Substitutions in a nanobody against the mRNA interferase YafQ

The target is the mRNA interferase YafQ: MELKLSGQFKKDLKRYKHNREKLRDLKRILTCLQATGAVPLAYNPHKLTGEYEGCLECHIQSDFLLIWYDKQKPVIKLLRLGTHSELFKKY

The starting nanobody, numbered sequentially rather than by an antibody scheme: QVQLVESGGGLVQPGGSLRLSCAASGFTSVIDSLYAIGWFRQAPGQGLEAVAAINDNLDYIYYADSVKGRFTISRDNSKNTLYLQMNSLRAEDTAVYYCAAEFGGPSGSASDVDYWGQGTLVTVSS

Computed backbone of the complex, before any changes:
């Protein structure tokens, strides 16, 4: 699979550049996603509705989320990274 | 597979300059672009000290306080080569300098490094 980083994903990632534990877990998930096109079931991958209709989400940690779009395989677009409040706090 | 090869070390007088190079190979995917690449050093009888690192995708450059204003890190993206320009060298800069790569870093900790080079010796002496 070919991963592509959205501009917003890069901005999201900068907030966590010093969080070694989160970055280590992210690397593990991205490695799986690139190799197989899927995220391990332990990270609870699922489809989103509403704002991110057609996208997938997983829980890297209990409140550390990855959102991606895989409908253009072999290209997978990484969209968002962060806590539930950071990604869904729109009013 | 990732390999890091350092060069450019040697003997220099205090106040002098050297330029270290790190040739990186095996960095072939987008995940590899999320690695910080940088330099650690180890003086005789001392632990490893983070010197400088760069992560292009996070727009982040790190320098240790002891080298700020004297050392400049840069990267040639076309050749996957990392450079450390060392100016105004001092005796305390004498060390083996290691190229290092860390996912998402730099953290400043050697325990977080995923890939190490073999090292290049820099000696600053009269």
């Amino acid at each position: 699979m070919e991963l592509k980083l959205s501009g917003q994903f890069k901005k999201d990632l900068k907030r966590y550049k010093h969080n070694r534990e989160k970055l280590r877990d992210l690397k593990r998930i991205l490695t799986c996603l690139q190799a197989t096109g899927a995220v391990p079931l332990a990270y609870n991958p699922h489809k989103l509705t509403g704002e991110y209709e057609g996208c997938l989400e997983c829980h890297i940690q209990s409140d550390f989320l990855l959102i991606w779009y895989d409908k253009q395989k072999p290209v997978i677009k990484l969209l968002r990274l962060g806590t539930h409040s950071e990604l869904f706090k729109k009013y | 597979q990732v390999q890091l090869v350092e060069s450019g070390g040697g003997l220099v007088q205090p106040g002098g300059s050297l330029r270290l190079s790190c040739a990186a190979s095996g960095f072939t995917s987008v995940i590899d672009s999320l690695y910080a690449i940088g330099w650690f050093r180890q003086a005789p009888g001392q632990g490893l000290e983070a010197v400088a690192a760069i992560n292009d995708n996070l727009d982040y450059i790190y320098y240790a306080d002891s080298v700020k204003g004297r050392f400049t890190i840069s990267r040639d993206n076309s050749k996957n080569t990392l450079y450390l320009q060392m100016n105004s060298l001092r005796a305390e800069d004498t060390a083996v300098y290691y190229c290092a790569a860390e996912f998402g870093g730099p953290s400043g900790s050697a325990s977080d490094v995923d890939y190490w080079g073999q090292g290049t010796l820099v000696t600053v002496s009269s």

All structures and binding effects described here are computed, and none has been measured.

What does Y35L do in the nanobody's CDR1, where the tyrosine hydrogen-bonds to target K27? Predicted binding is about unchanged, and the starting design remains the incumbent. Leucine cannot make that bond and finds no lasting contact, which suggests that the bond is dispensable in this design.

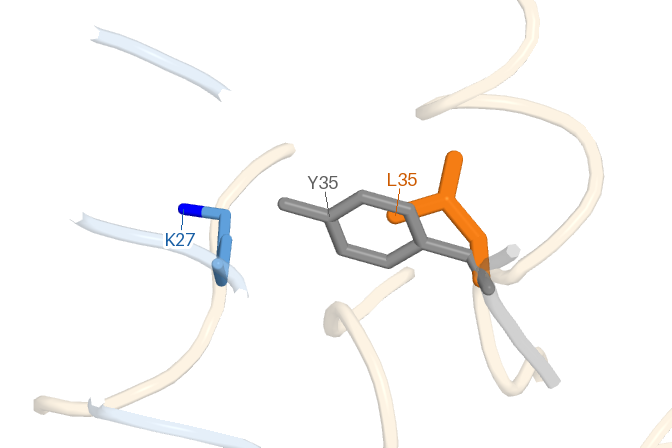
Y35L beside target K27, with the old side chain in gray, the new one in orange and the target in blue. Throughout, dashed lines are the polar contacts of just the one model drawn; the text goes by what most predictions agree on, which may be fewer bonds.

How does G104N fare in CDR3, where the glycine only grazes target K17 and L23? It is computed to be unfavorable and is dropped. The nanobody can no longer be placed reliably on the target. One possibility is that a polar amide is poorly suited to the hydrophobic surface around L23.

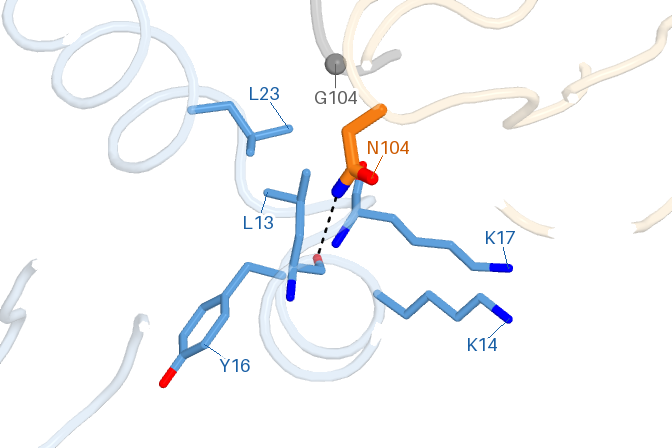
G104N with target L13, K14, Y16, K17 and L23.

What if F103Y adds a hydroxyl to the CDR3 ring that rests against target L23 and K27? The substitution is predicted to diminish binding, so phenylalanine stays. There is no dependable pose to inspect, but burying a hydroxyl without a hydrogen-bond partner could be costly.

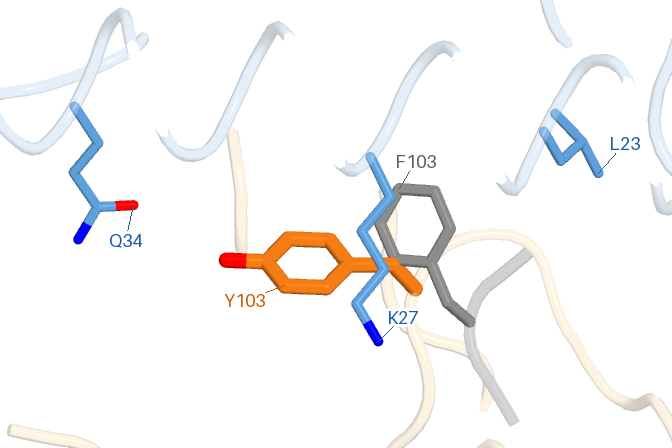
F103Y with target L23, K27 and Q34.

What comes of pairing I31L with G104F? In CDR1, I31 lies against target L3, L30 and Q34, while G104 just reaches K17 and L23. The pair is computed to be neutral, and neither is kept. L31 retains L3 and Q34 but loses L30. F104 meets target L13, L23, L26 and K27 and makes a backbone hydrogen bond to R20, while binder D112 stops packing against R20. Gains and losses may cancel, though the two effects cannot be separated.

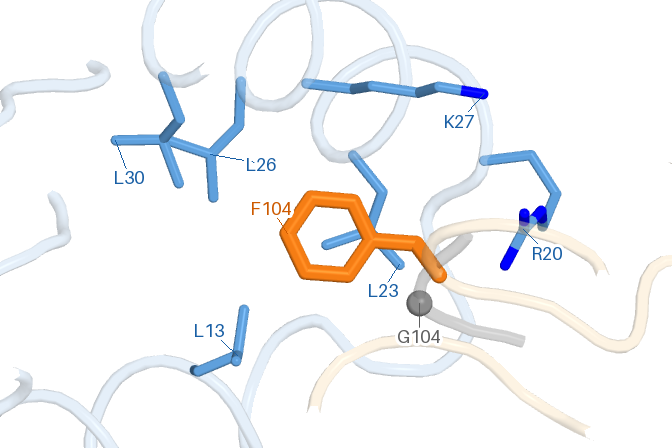
G104F with target L13, R20, L23, L26, K27 and L30.

What happens when L58V shortens the CDR2 side chain that touches target L13, K14 and K17? Predicted binding hardly moves, and the incumbent stands. Valine still reaches L13 and K14, although the K17 contact and the salt bridge from binder D59 to K14 disappear. A smaller hydrophobic side chain seems to preserve the packing that matters.

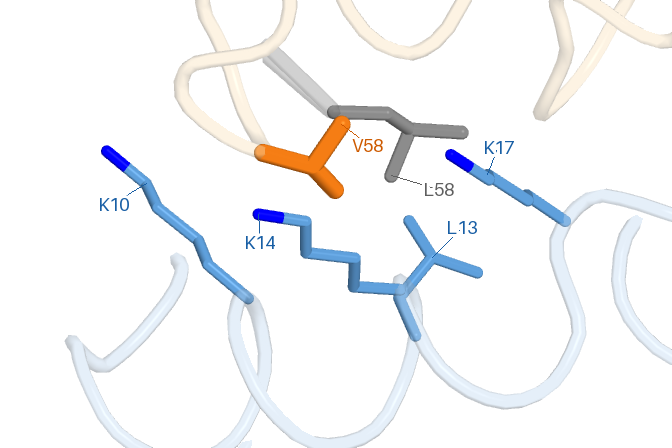
L58V with target K10, L13, K14 and K17.

How about D112Y, replacing a CDR3 aspartate that packs against target R20 and forms a salt bridge with it? This is predicted to boost binding, and the design becomes the incumbent. Tyrosine gives up the salt bridge but stays against R20. An aromatic ring offers arginine a broad surface and possibly a cation–pi interaction, which may be worth more than an exposed charge pair.

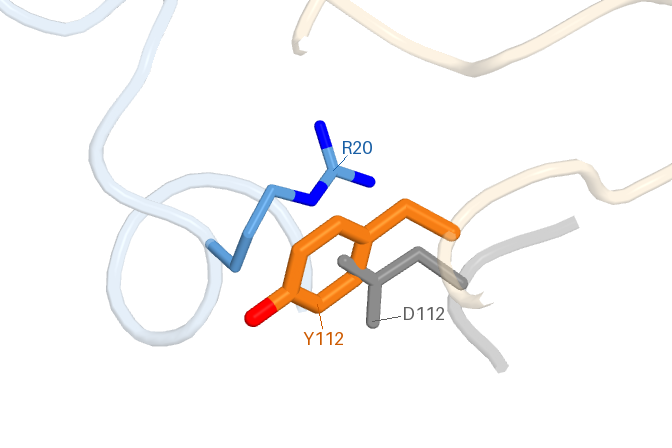
D112Y beside target R20.

Does S107T matter, given that this CDR3 serine has no persistent contact with the target? It is computed to be unfavorable, and serine is retained. Threonine makes no lasting contact either, but binder E102 loses its packing and salt bridge with target R20, and F103 loses its backbone hydrogen bond to the same arginine. The branched side chain may act indirectly by shifting the loop.

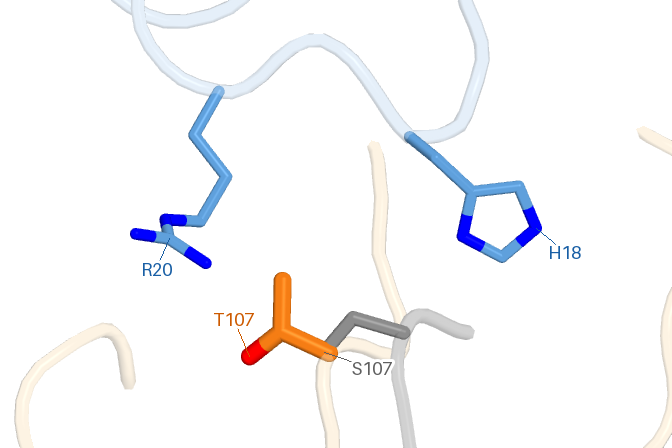
S107T with target H18 and R20.

What follows when L34V and G104W are made together? L34 in CDR1 sits against target L5 and L13, and G104 lightly brushes K17, R20 and L23. The pair is predicted to diminish binding sharply and is discarded. No reliable pose emerges. Valine may be too short or tryptophan too bulky, but neither can be singled out.

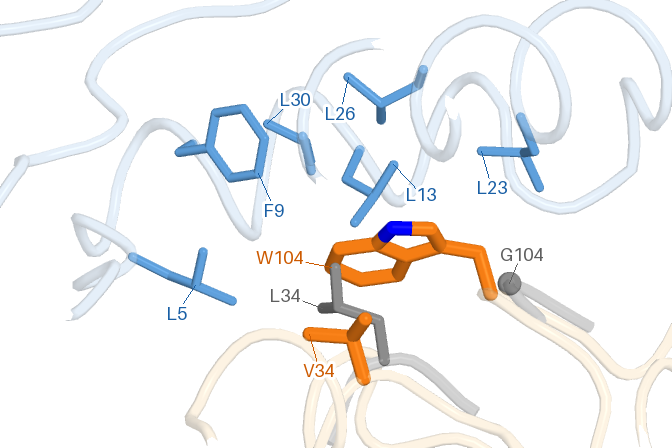
L34V and G104W with target L5, F9, L13, L23, L26 and L30.

How does Y35L fare with Y112 in place, while binder Y35 still hydrogen-bonds to target K27? This time it is computed to be unfavorable, so tyrosine stays. Leucine again has no stable partner. The same bond is lost in both backgrounds, so the contacts do not explain why the outcomes differ.

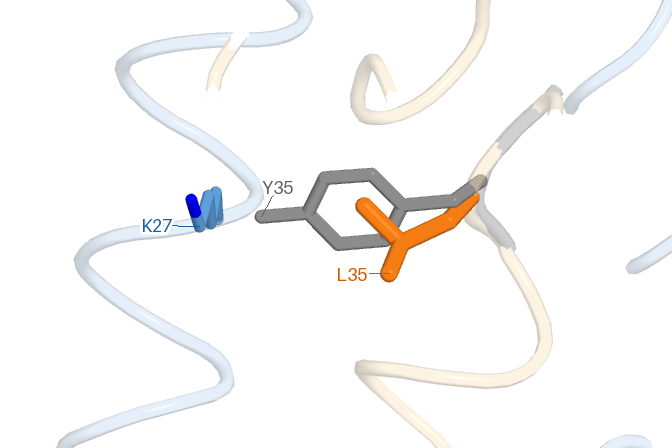
Y35L in the Y112 background, beside target K27.

What does F103W bring, where the phenylalanine touches target L23 and K27 and its backbone hydrogen-bonds to R20? The larger ring is computed to be favorable and joins Y112 in the incumbent. Tryptophan keeps those contacts and extends to target L26 and L30. Fuller coverage of this leucine patch probably accounts for the gain, which comes even though binder D59 loses its salt bridge to target K14.

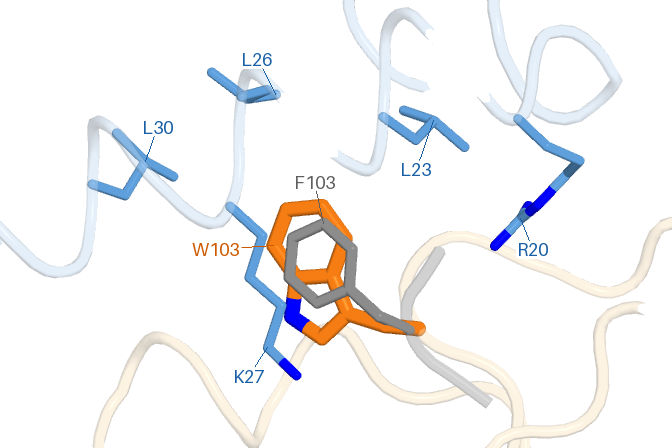
F103W with target R20, L23, L26, K27 and L30.

What about P106F, at a CDR3 proline that only skims target K17 and H18? No clear change in binding is predicted, and the substitution is not adopted. Phenylalanine stays just as marginal to both residues, so its ring apparently adds little to the interface.

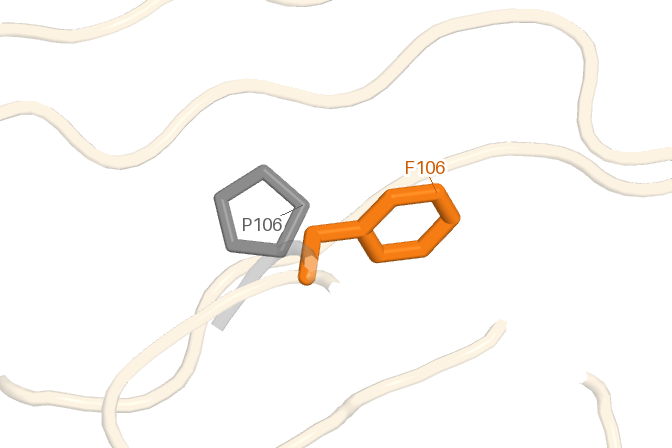
P106F, with no target residue near enough to be drawn.

And if G104V accompanies P106F? In the incumbent, G104 has only glancing contact with target K17, R20 and L23, as P106 does with K17 and H18. Together they are predicted to boost binding, and both are carried forward. V104 nestles against target L13, K17 and L23, while F106 merely brushes H18. Elsewhere, binder G105 gains a backbone hydrogen bond to target R20, and target K27 gains packing from I31 and a salt bridge from D114. Because P106F alone is neutral, valine is the likelier contributor, perhaps by filling a small hydrophobic gap and settling the loop, though the two may cooperate.

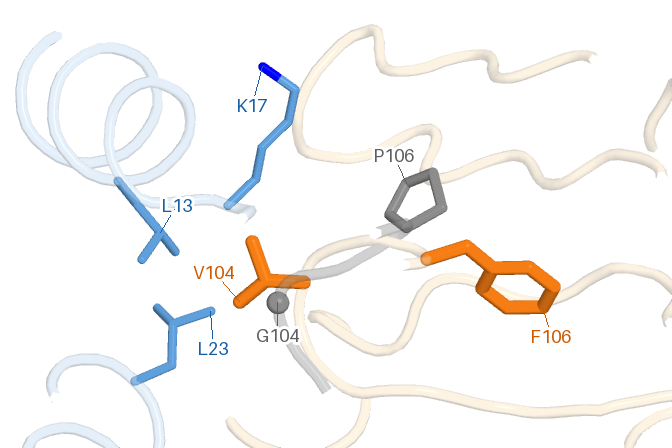
G104V and P106F with target L13, K17 and L23.

What is the effect of W103D combined with G105Y? W103 covers target L23, L26, K27 and L30, and both old residues make backbone hydrogen bonds to R20. The design is computed to be strongly unfavorable and is set aside. Its pose is too uncertain to interpret. A carboxylate facing leucines is a plausible cause, as is a bulky ring replacing a flexible glycine, and either or both could be responsible.

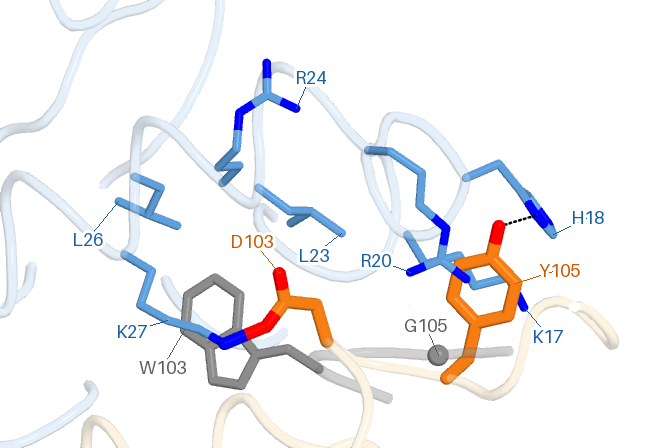
W103D and G105Y with target K17, H18, R20, L23, R24, L26 and K27.

How does the nanobody respond to L34G, which removes the side chain lying on target L5 and L13? Binding is predicted to diminish greatly, and leucine is kept. No trustworthy placement is found. Glycine offers no hydrophobic bulk and may also loosen CDR1, so L34 looks like an anchor.

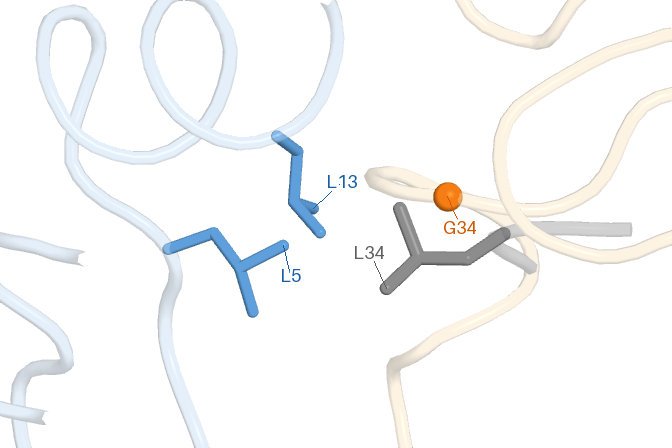
L34G with target L5 and L13.

What does S29H do at a CDR1 serine that scarcely reaches target Q34? The computed effect is unfavorable, leaving the incumbent in place. Histidine both packs against Q34 and hydrogen-bonds to it, so the contacts do not account for the result. An added contact need not be a net gain.

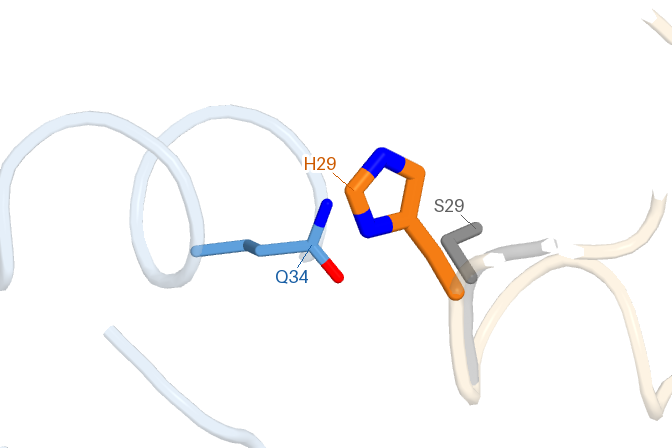
S29H beside target Q34.

What happens with L58G, where the leucine now rests on target K10 and L13 and makes a backbone hydrogen bond to K14? It is computed to be highly unfavorable and is not kept. Glycine holds no steady contact. Binder D59 trades its backbone hydrogen bond to target K14 for a salt bridge, and G105 loses its backbone bond to target R20. Since valine is tolerated in the starting design, this position probably needs some hydrophobic bulk to seat CDR2.

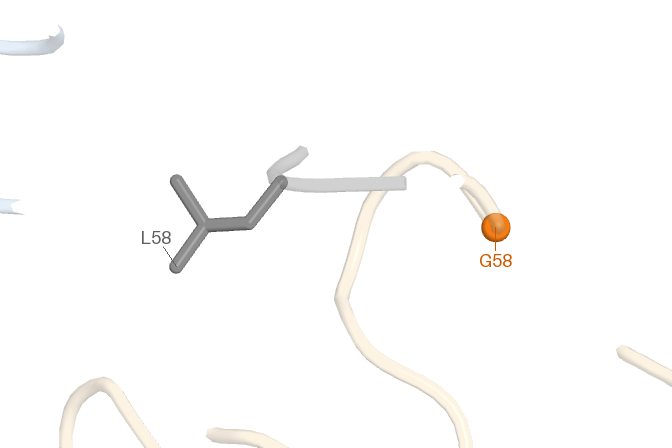
L58G, with the old binder overlaid on the new pose and no target residue near enough to be drawn.

The best design overall carries F103W, G104V, P106F and D112Y. It is predicted to bind far better than the starting nanobody, with a confidently modelled interface.

Its sequence: QVQLVESGGGLVQPGGSLRLSCAASGFTSVIDSLYAIGWFRQAPGQGLEAVAAINDNLDYIYYADSVKGRFTISRDNSKNTLYLQMNSLRAEDTAVYYCAAEWVGFSGSASYVDYWGQGTLVTVSS

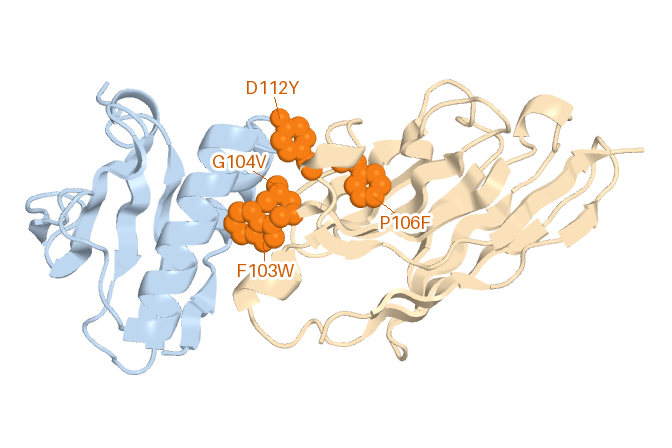
The final complex, with the target in pale blue, the binder in pale orange and the side chains that differ from the start as orange spheres.

What does YafQ want from a binder? The predictions favor hydrophobic cover for its leucines. Binder position 103 does best with tryptophan over target L23, L26 and L30, and position 104 appears to suit a compact valine against L13 and L23. Binder L34 anchors on target L5 and L13, position 58 needs an aliphatic side chain near L13, and V30 and I31 extend the cover across target L3, L5 and L30.

Around that core, the favored design engages the target's basic residues. R20 meets the aromatic ring of binder Y112, the carboxylate of E102 and the backbone at 103 and 105. K27 pairs with binder Y35 and D114, and K14 takes backbone hydrogen bonds from 58 and 59.

The predictions argue against glycine at binder position 34 or 58, added polarity at 103 or 104, and leucine at 35 once Y112 is present. They also disfavor S29H and S107T, even though those serines have little or no contact with the target.